Interviewer: The target is a C-type lectin domain-containing protein from the fish group Percomorphaceae, possibly just one domain of it: MYFTSTMYKVLCVVDAGWRNDDCSKRRPFSCFHNGLVLVKENKTWEEAMERCRQQHRDLVSVTSESVLLETLRTSRWAQAARVWTGLRFLAGGWLWVSGETVSYQAWSPGETPQCPAWIRRCGALSLEGRRWESWDCADTLNFVCNIE

The starting design is a 76-residue minibinder: NKKKEKQRKKDFNIFQLIIQLIKEKMKRLKEAIKSSSSSSSSEAKIINLIFQIIELIIFLKLNIFPFLKRLKKDAQ

The two are predicted to dock like this:
């Protein structure tokens, strides 16, 4: 496994693969919440989905404004402009790969979610725009996994 | 082993979602074929439904292989 320069910060994530508040019980883990884990590896959408699944998680489902804000907060450590979410366009509609219903909407201005571009079949979160974008599933991005 | 069981339920959730979507699209396909009146819009709808079903089947297939790998690890 190839580690970034923040190996010691990743230990609680890698070792546990879970949210463990007793990992260190320290205040510096303000971005270490019960929901979300940023993975600072560049993976295609499908690779990211499997990577989360190997840790008994799913790619994040951004089902509310509060989850959107938490995903953005978790993603401020990302070394990219975008992170993968669990949003996937299949058979004429967007779905969360967790199986949760897509009811909350946070698309960036200019997106046409009913008719995404044919190459942009996955949903990414733009960290600058703080909104969803349809994106090329073959691109490699950091990604966010939810809790188990 | 509660974690492994929870992960199997999560894996089944996505399988259940995809299978349910396939069933819905197959139902709509059967209805579209039965009600077809030789219009070009009816043919386009049927073709689109077929492509949607194929897309769902391909996605389901892509998820089955990694799932089987995880089951093999659990059996060890």
């Amino acid at each position: 496994m190839y580690f970034t320069s923040t190996m010691y910060k990743v230990l609680c994530v890698v070792d546990a693969g879970w949210r463990n508040d007793d990992c260190s019980k320290r205040r510096p883990f303000s971005c270490f919440h019960n929901g979300l884990v940023l993975v600072k590896e560049n993976k295609t959408w499908e690779e990211a989905m499997e990577r989360c699944r190997q840790q008994h998680r799913d790619l994040v489902s951004v089902t509310s404004e509060s989850v959107l804000l938490e995903t953005l907060r978790t993603s401020r450590w990302a070394q990219a402009a975008r992170v993968w979410t669990g949003l996937r366009f299949l058979a004429g509609g967007w779905l969360w790969v967790s199986g949760e219903t897509v009811s909350y909407q946070a698309w960036s201005p200019g997106e046409t979610p009913q008719c995404p571009a044919w190459i942009r079949r996955c949903g990414a979160l733009s960290l600058e725009g703080r909104r969803w974008e349809s994106w090329d599933c073959a691109d490699t991005l950091n990604f966010v996994c939810n809790i188990e | 082993n509660k974690k492994k069981e929870k992960q199997r339920k999560k894996d089944f959730n996505i399988f259940q979602l995809i299978i349910q979507l396939i069933k819905e699209k197959m139902k709509r396909l059967k209805e579209a074929i039965k009600s077809s009146s030789s219009s070009s819009s009816s043919e386009a709808k049927i073709i689109n439904l077929i492509f949607q079903i194929i897309e769902l089947i391909i996605f389901l297939k892509l998820n089955i292989f990694p799932f089987l790998k995880r089951l093999k690890k659990d059996a060890q």

How does it sit?

Designer: These structures and binding outcomes are computational estimates, and none has been measured. Two binder helices meet the target. The first lays Gln7 against target His56, Ile14 against Val97 and Leu17 against Leu95. The second rests Phe59 on target Trp45, Arg88 and Leu90, and Pro66 and Arg70 on a target helix. Both hydrogen-bond to the backbone of target Ala91.

Interviewer: Do valine in place of Glu55 and lysine in place of Pro66 weaken the interaction?

Designer: Yes, the predicted loss is large, with no reliable pose. Binder Glu55 lay against target Leu90 and hydrogen-bonded to Ala91, while Pro66 touched Glu50. Valine's side chain cannot form that bond, but either change could be responsible.

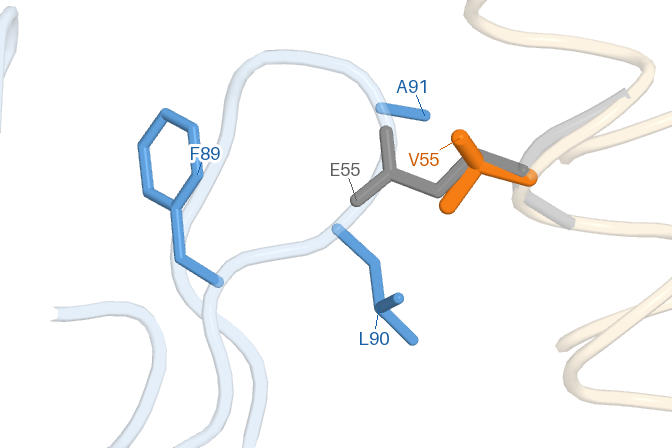
Valine in place of Glu55, overlaid on the earlier pose near Leu90 and Ala91, with the old side chain gray, the new orange and target residues blue. Dashes in these pictures mark polar contacts in a single prediction; the discussion ignores those that don't recur across predictions.

Interviewer: With phenylalanine in place of Lys25, would the complex be more or less stable?

Designer: Less stable, by prediction, and its placement becomes uncertain. Lys25 hydrogen-bonded to the backbone of target Ala91, which probably wants a polar partner that a phenyl ring cannot provide.

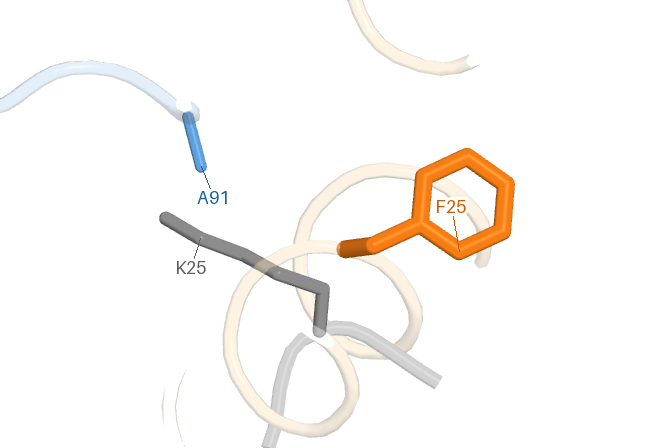
Phenylalanine in place of Lys25, near target Ala91.

Interviewer: Comment on arginine in place of Gln7 with glutamate in place of Ser41.

Designer: The pair favours predicted binding, and this mutant becomes the current lead. Arg7 keeps glutamine's packing on target His56 and adds a hydrogen bond to it. Position 41 has no lasting target contact either way, so arginine is the likelier contributor, though it isn't isolated.

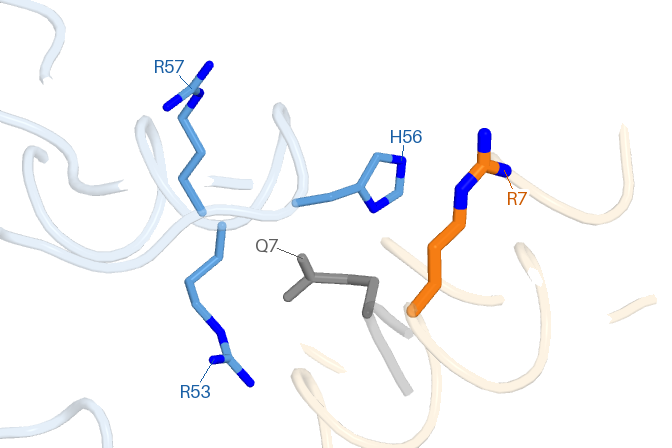
Arginine in place of Gln7, near target Arg53, His56 and Arg57.

Interviewer: Does binding survive leucine in place of Glu55 and glutamate in place of Asn63 intact?

Designer: No, it is predicted to weaken sharply, leaving no dependable pose. Leucine could pack on target Leu90, but lacks glutamate's means of bonding to Ala91. Asn63 only grazed target Met49, though adding a charge there may also cost something.

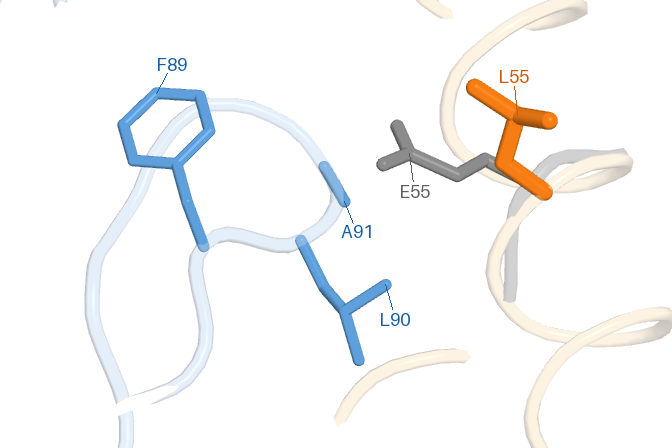
Leucine in place of Glu55, overlaid on the earlier pose near target Leu90 and Ala91.

Interviewer: Are alanine in place of Ile14 and valine in place of Ile18 likely to be harmful?

Designer: Yes, likely very harmful, and the model finds no convincing pose. Ile14 rested on target Val97, and Ile18 brushed Leu90 and Leu95. Shrinking both plausibly leaves this hydrophobic patch poorly covered.

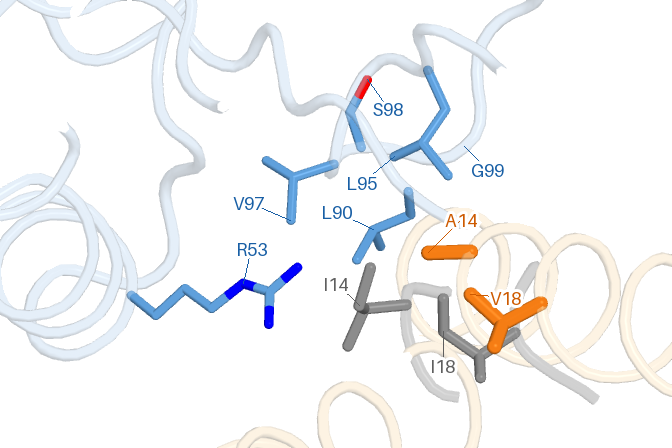
Alanine in place of Ile14 and valine in place of Ile18, near target Leu90, Leu95 and Val97.

Interviewer: Does serine in place of Arg70 weaken the interaction?

Designer: Yes, severely in the prediction, with no trustworthy pose. Arg70 lay against target Glu50 and Arg53, forming a salt bridge with the first despite the like charge of the second. Serine is probably too short to reach this helix.

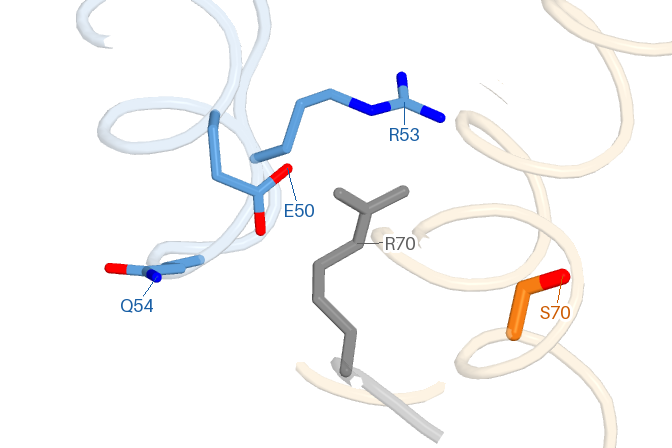
Serine in place of Arg70, overlaid on the earlier pose near target Glu50, Arg53 and Gln54.

Interviewer: Would alanine in place of Lys4 make the complex more or less stable?

Designer: About equally stable, as modelled. Neither side chain holds a steady target contact. Binder Lys10 loses a hydrogen bond to the target's His56 backbone, at no evident cost. The current lead stays.

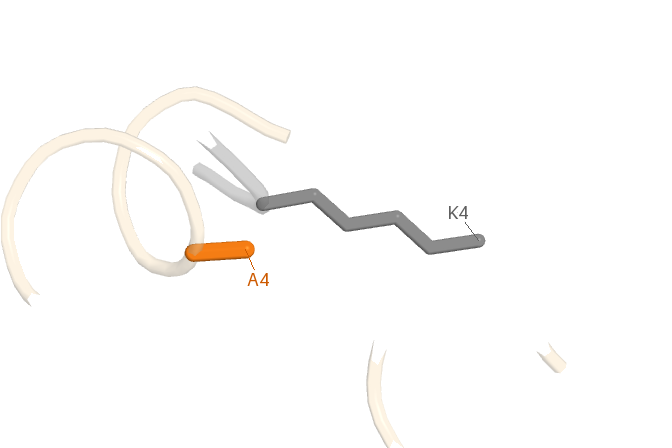
Alanine in place of Lys4, with no target residue close enough to draw.

Interviewer: Does isoleucine in place of Pro66 favour or disfavour binding?

Designer: It strongly favours predicted binding and is carried forward. In the current lead proline only skimmed target Glu50, whereas isoleucine packs on Glu50 and Arg53, whose side chains have hydrocarbon stems. Removing proline may also steady the binder's helix. Binder Phe59 gains contact with Met49, and Leu62 with Glu46 and Met49. That apparently outweighs losing Arg70's salt bridge, Phe59's contact with Arg88 and Lys10's bond to His56.

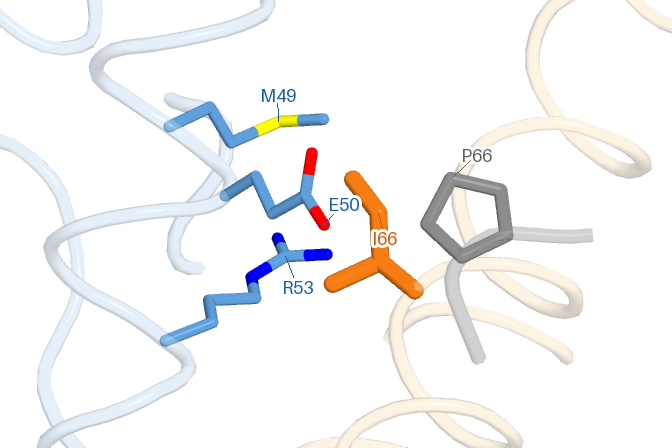
Isoleucine in place of Pro66, near target Met49, Glu50 and Arg53.

Interviewer: Does binding come through phenylalanine in place of Glu55 and glutamate in place of Asn63 intact?

Designer: No, the predicted drop is steep, and no pose is credible. In the current lead Asn63 hydrogen-bonds to target Arg53, so two polar contacts are disturbed. Hydrophobic replacements of Glu55 have fared badly at several sizes, implicating its bond to Ala91, but always alongside another change.

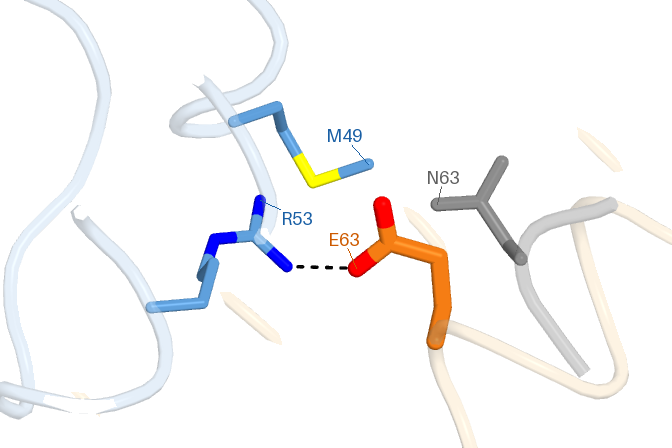
Glutamate in place of Asn63, near target Met49 and Arg53.

Interviewer: Is asparagine in place of Lys73 likely to be harmful?

Designer: No, likely neutral by prediction, and it isn't kept. Lys73 had only a glancing contact with target Gln54. That goes, as does binder Arg70's packing on Gln54, suggesting this contact matters little.

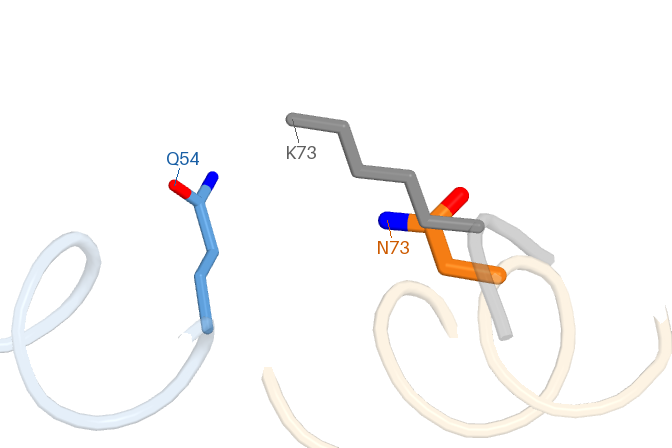
Asparagine in place of Lys73, near target Gln54.

Interviewer: Does arginine in place of Lys69 weaken the interaction?

Designer: No, the modelled interaction is essentially unaffected. Either positive side chain forms a salt bridge with target Glu50. Binder Lys10 gains a hydrogen bond to the target's Glu148 backbone without clear benefit, so Lys69 stays.

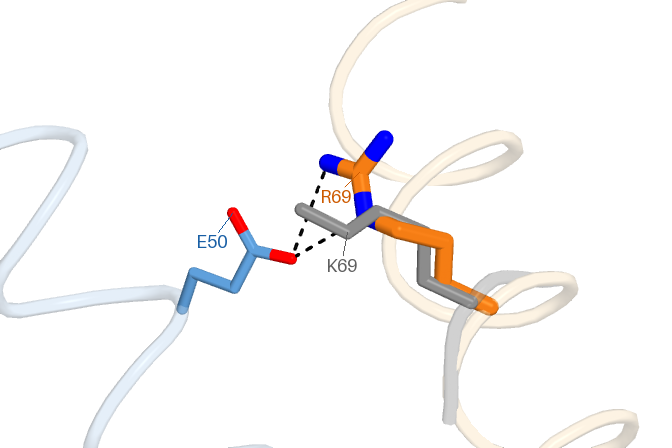
Arginine in place of Lys69, near target Glu50.

Interviewer: If lysine in place of Arg7 and tyrosine in place of Asp74 went in, would the complex be more or less stable?

Designer: Less stable, the prediction says. Arg7 packed on target His56, hydrogen-bonded to the Arg57 backbone and formed a salt bridge with Asp58, while lysine holds no steady contact. Asp74 hydrogen-bonded to His56, which tyrosine merely brushes. The binder shifts, and its Arg70 leaves Gln54 and His56. Either change could be the cause.

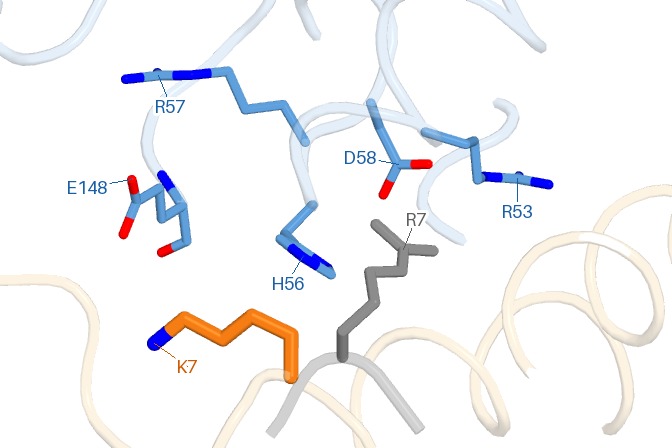
Lysine in place of Arg7, near target His56, Arg57 and Asp58.

Interviewer: Comment on whether lysine in place of Leu62 favours or disfavours binding.

Designer: It is predicted to do neither, so leucine remains. Leu62 packed on target Glu46 and Met49. Lysine gives up Met49 but adds a salt bridge to Glu46, apparently an even trade.

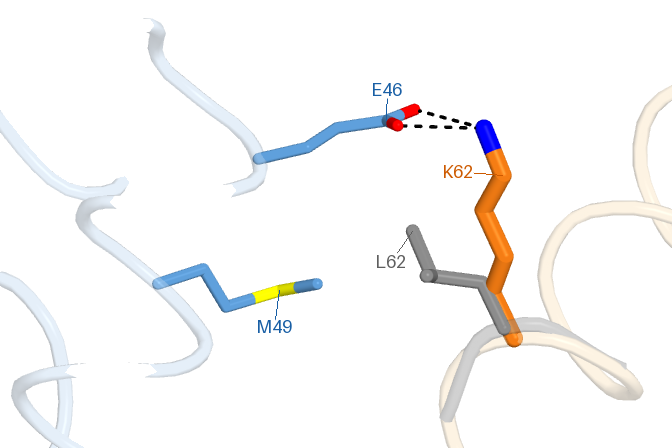
Lysine in place of Leu62, near target Glu46 and Met49.

Interviewer: Does binding survive arginine in place of Lys4 and asparagine in place of Arg7?

Designer: Yes, intact but no better in the prediction. Position 4 loses only a faint touch on target His56. Asn7 gives up Arg57 and Asp58 but packs on and hydrogen-bonds to His56. Engaging that histidine may matter more than carrying a charge.

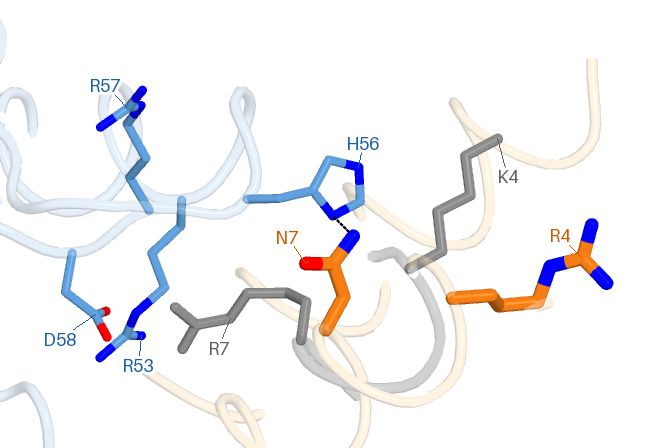
Asparagine in place of Arg7 and arginine in place of Lys4, with target His56, Arg57 and Asp58.

Interviewer: Are serine in place of Lys4 and glutamine in place of Arg70 likely to do harm?

Designer: No, the expected effect is neutral, and neither is adopted. Ser4 loses lysine's marginal contact. Arg70 no longer pairs with target Glu50 in the current lead, and glutamine packs on Gln54 and His56 just as it does, so reach seems sufficient here.

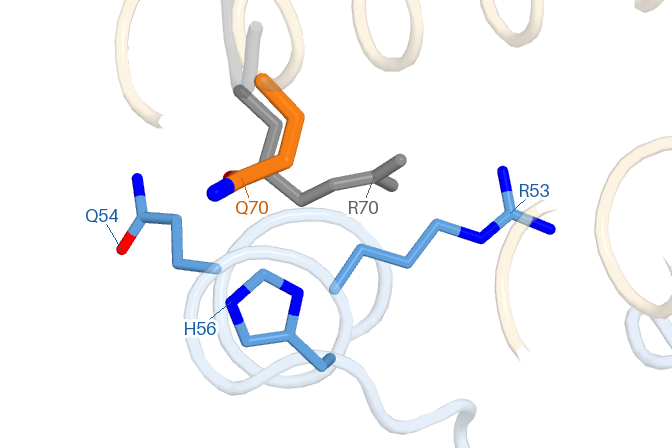
Glutamine in place of Arg70, near target Arg53, Gln54 and His56.

Interviewer: Do phenylalanine in place of Ile14 and leucine in place of Lys45 weaken the interaction?

Designer: No, the predicted interaction tightens, and both enter the current lead. Ile14 had come to rest on target Ser98. The broader ring covers Val97 and Gly99, although binder Leu17 loses its packing on Gly99. Binder position 45 stays clear of the target, so the ring is the probable, though unproven, contributor.

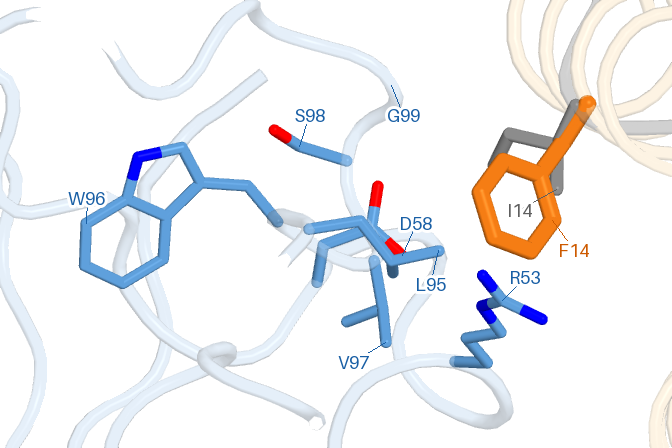
Phenylalanine in place of Ile14, near target Val97, Ser98 and Gly99.

Interviewer: Would methionine in place of Leu17 and threonine in place of Asp74 leave the complex more or less stable?

Designer: Less stable, as computed. Methionine sits more fully on target Gly99, but threonine loses the hydrogen bond to His56. Binder Arg70 swaps its packing on Gln54 and His56 for a bond to the Arg53 backbone. Both mutants lacking Asp74 decline, which points to it without isolating it.

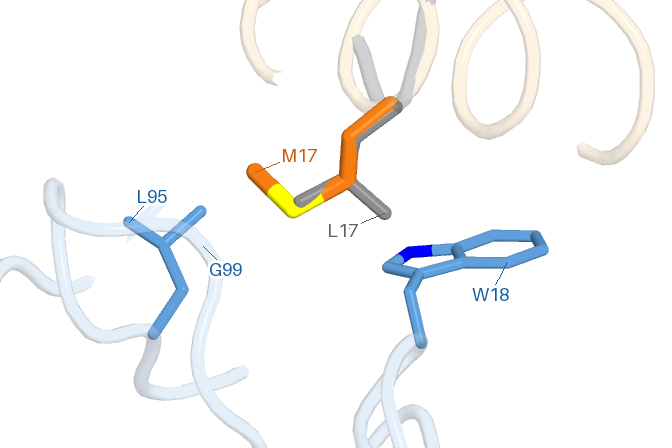
Methionine in place of Leu17, with the old binder overlaid on the new pose near target Leu95 and Gly99.

Interviewer: Do methionine in place of Asn48 and glutamine in place of Arg70 favour or disfavour binding?

Designer: Neither, in the prediction, so the current lead stands. Position 48 has no steady target contact before or after. Gln70 only grazes target Arg53, Gln54 and His56, so arginine's closer packing seems dispensable in this design.

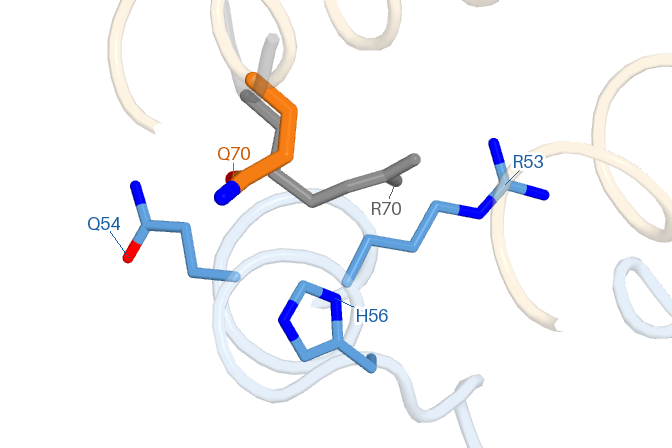
Glutamine in place of Arg70, beside target Arg53, Gln54 and His56.

Interviewer: Which design is best overall?

Designer: The one carrying Arg7, Phe14, Glu41, Leu45 and Ile66. It has a confidently modelled interface and far better predicted binding than the start: NKKKEKRRKKDFNFFQLIIQLIKEKMKRLKEAIKSSSSSSESEALIINLIFQIIELIIFLKLNIFIFLKRLKKDAQ

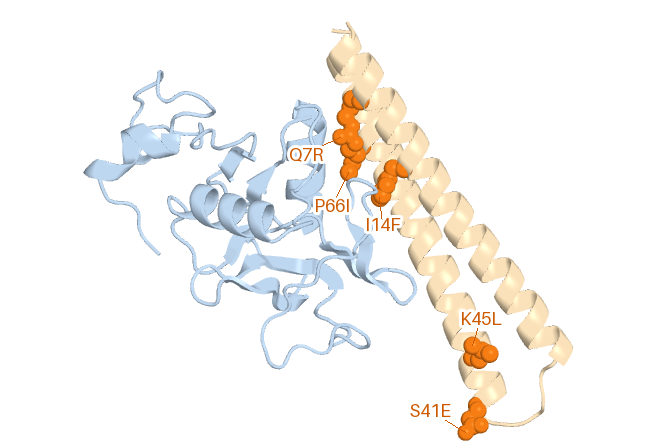
The whole final complex, with the target pale blue, the binder pale orange and side chains that differ from the start as orange spheres.

Interviewer: What does this target want from a binder?

Designer: The predictions favour hydrophobic packing flanked by hydrogen bonds. The clearest gain is binder Ile66 against target Glu50 and Arg53. Beside it, Phe59 covers Trp45, Met49 and Leu90, and a large hydrophobic residue at binder position 14 appears to suit Val97 and Gly99.

For polar contacts, they favour keeping binder Lys25 and probably Glu55 on the Ala91 backbone, Asn63 on Arg53, and Asp74 on His56. Position 7 can be arginine or asparagine, both of which engage His56. Position 69 takes either lysine or arginine opposite Glu50, position 62 leucine or lysine, and position 70 arginine or glutamine once Ile66 is present. Positions 4, 48 and 73 appear tolerant.

They argue against proline at 66, serine at 70, shrinking 14 and 18 together, and hydrophobic replacements at 25 or 55. The cases for positions 14, 18, 55, 63 and 74 rest on paired changes, so they are less certain.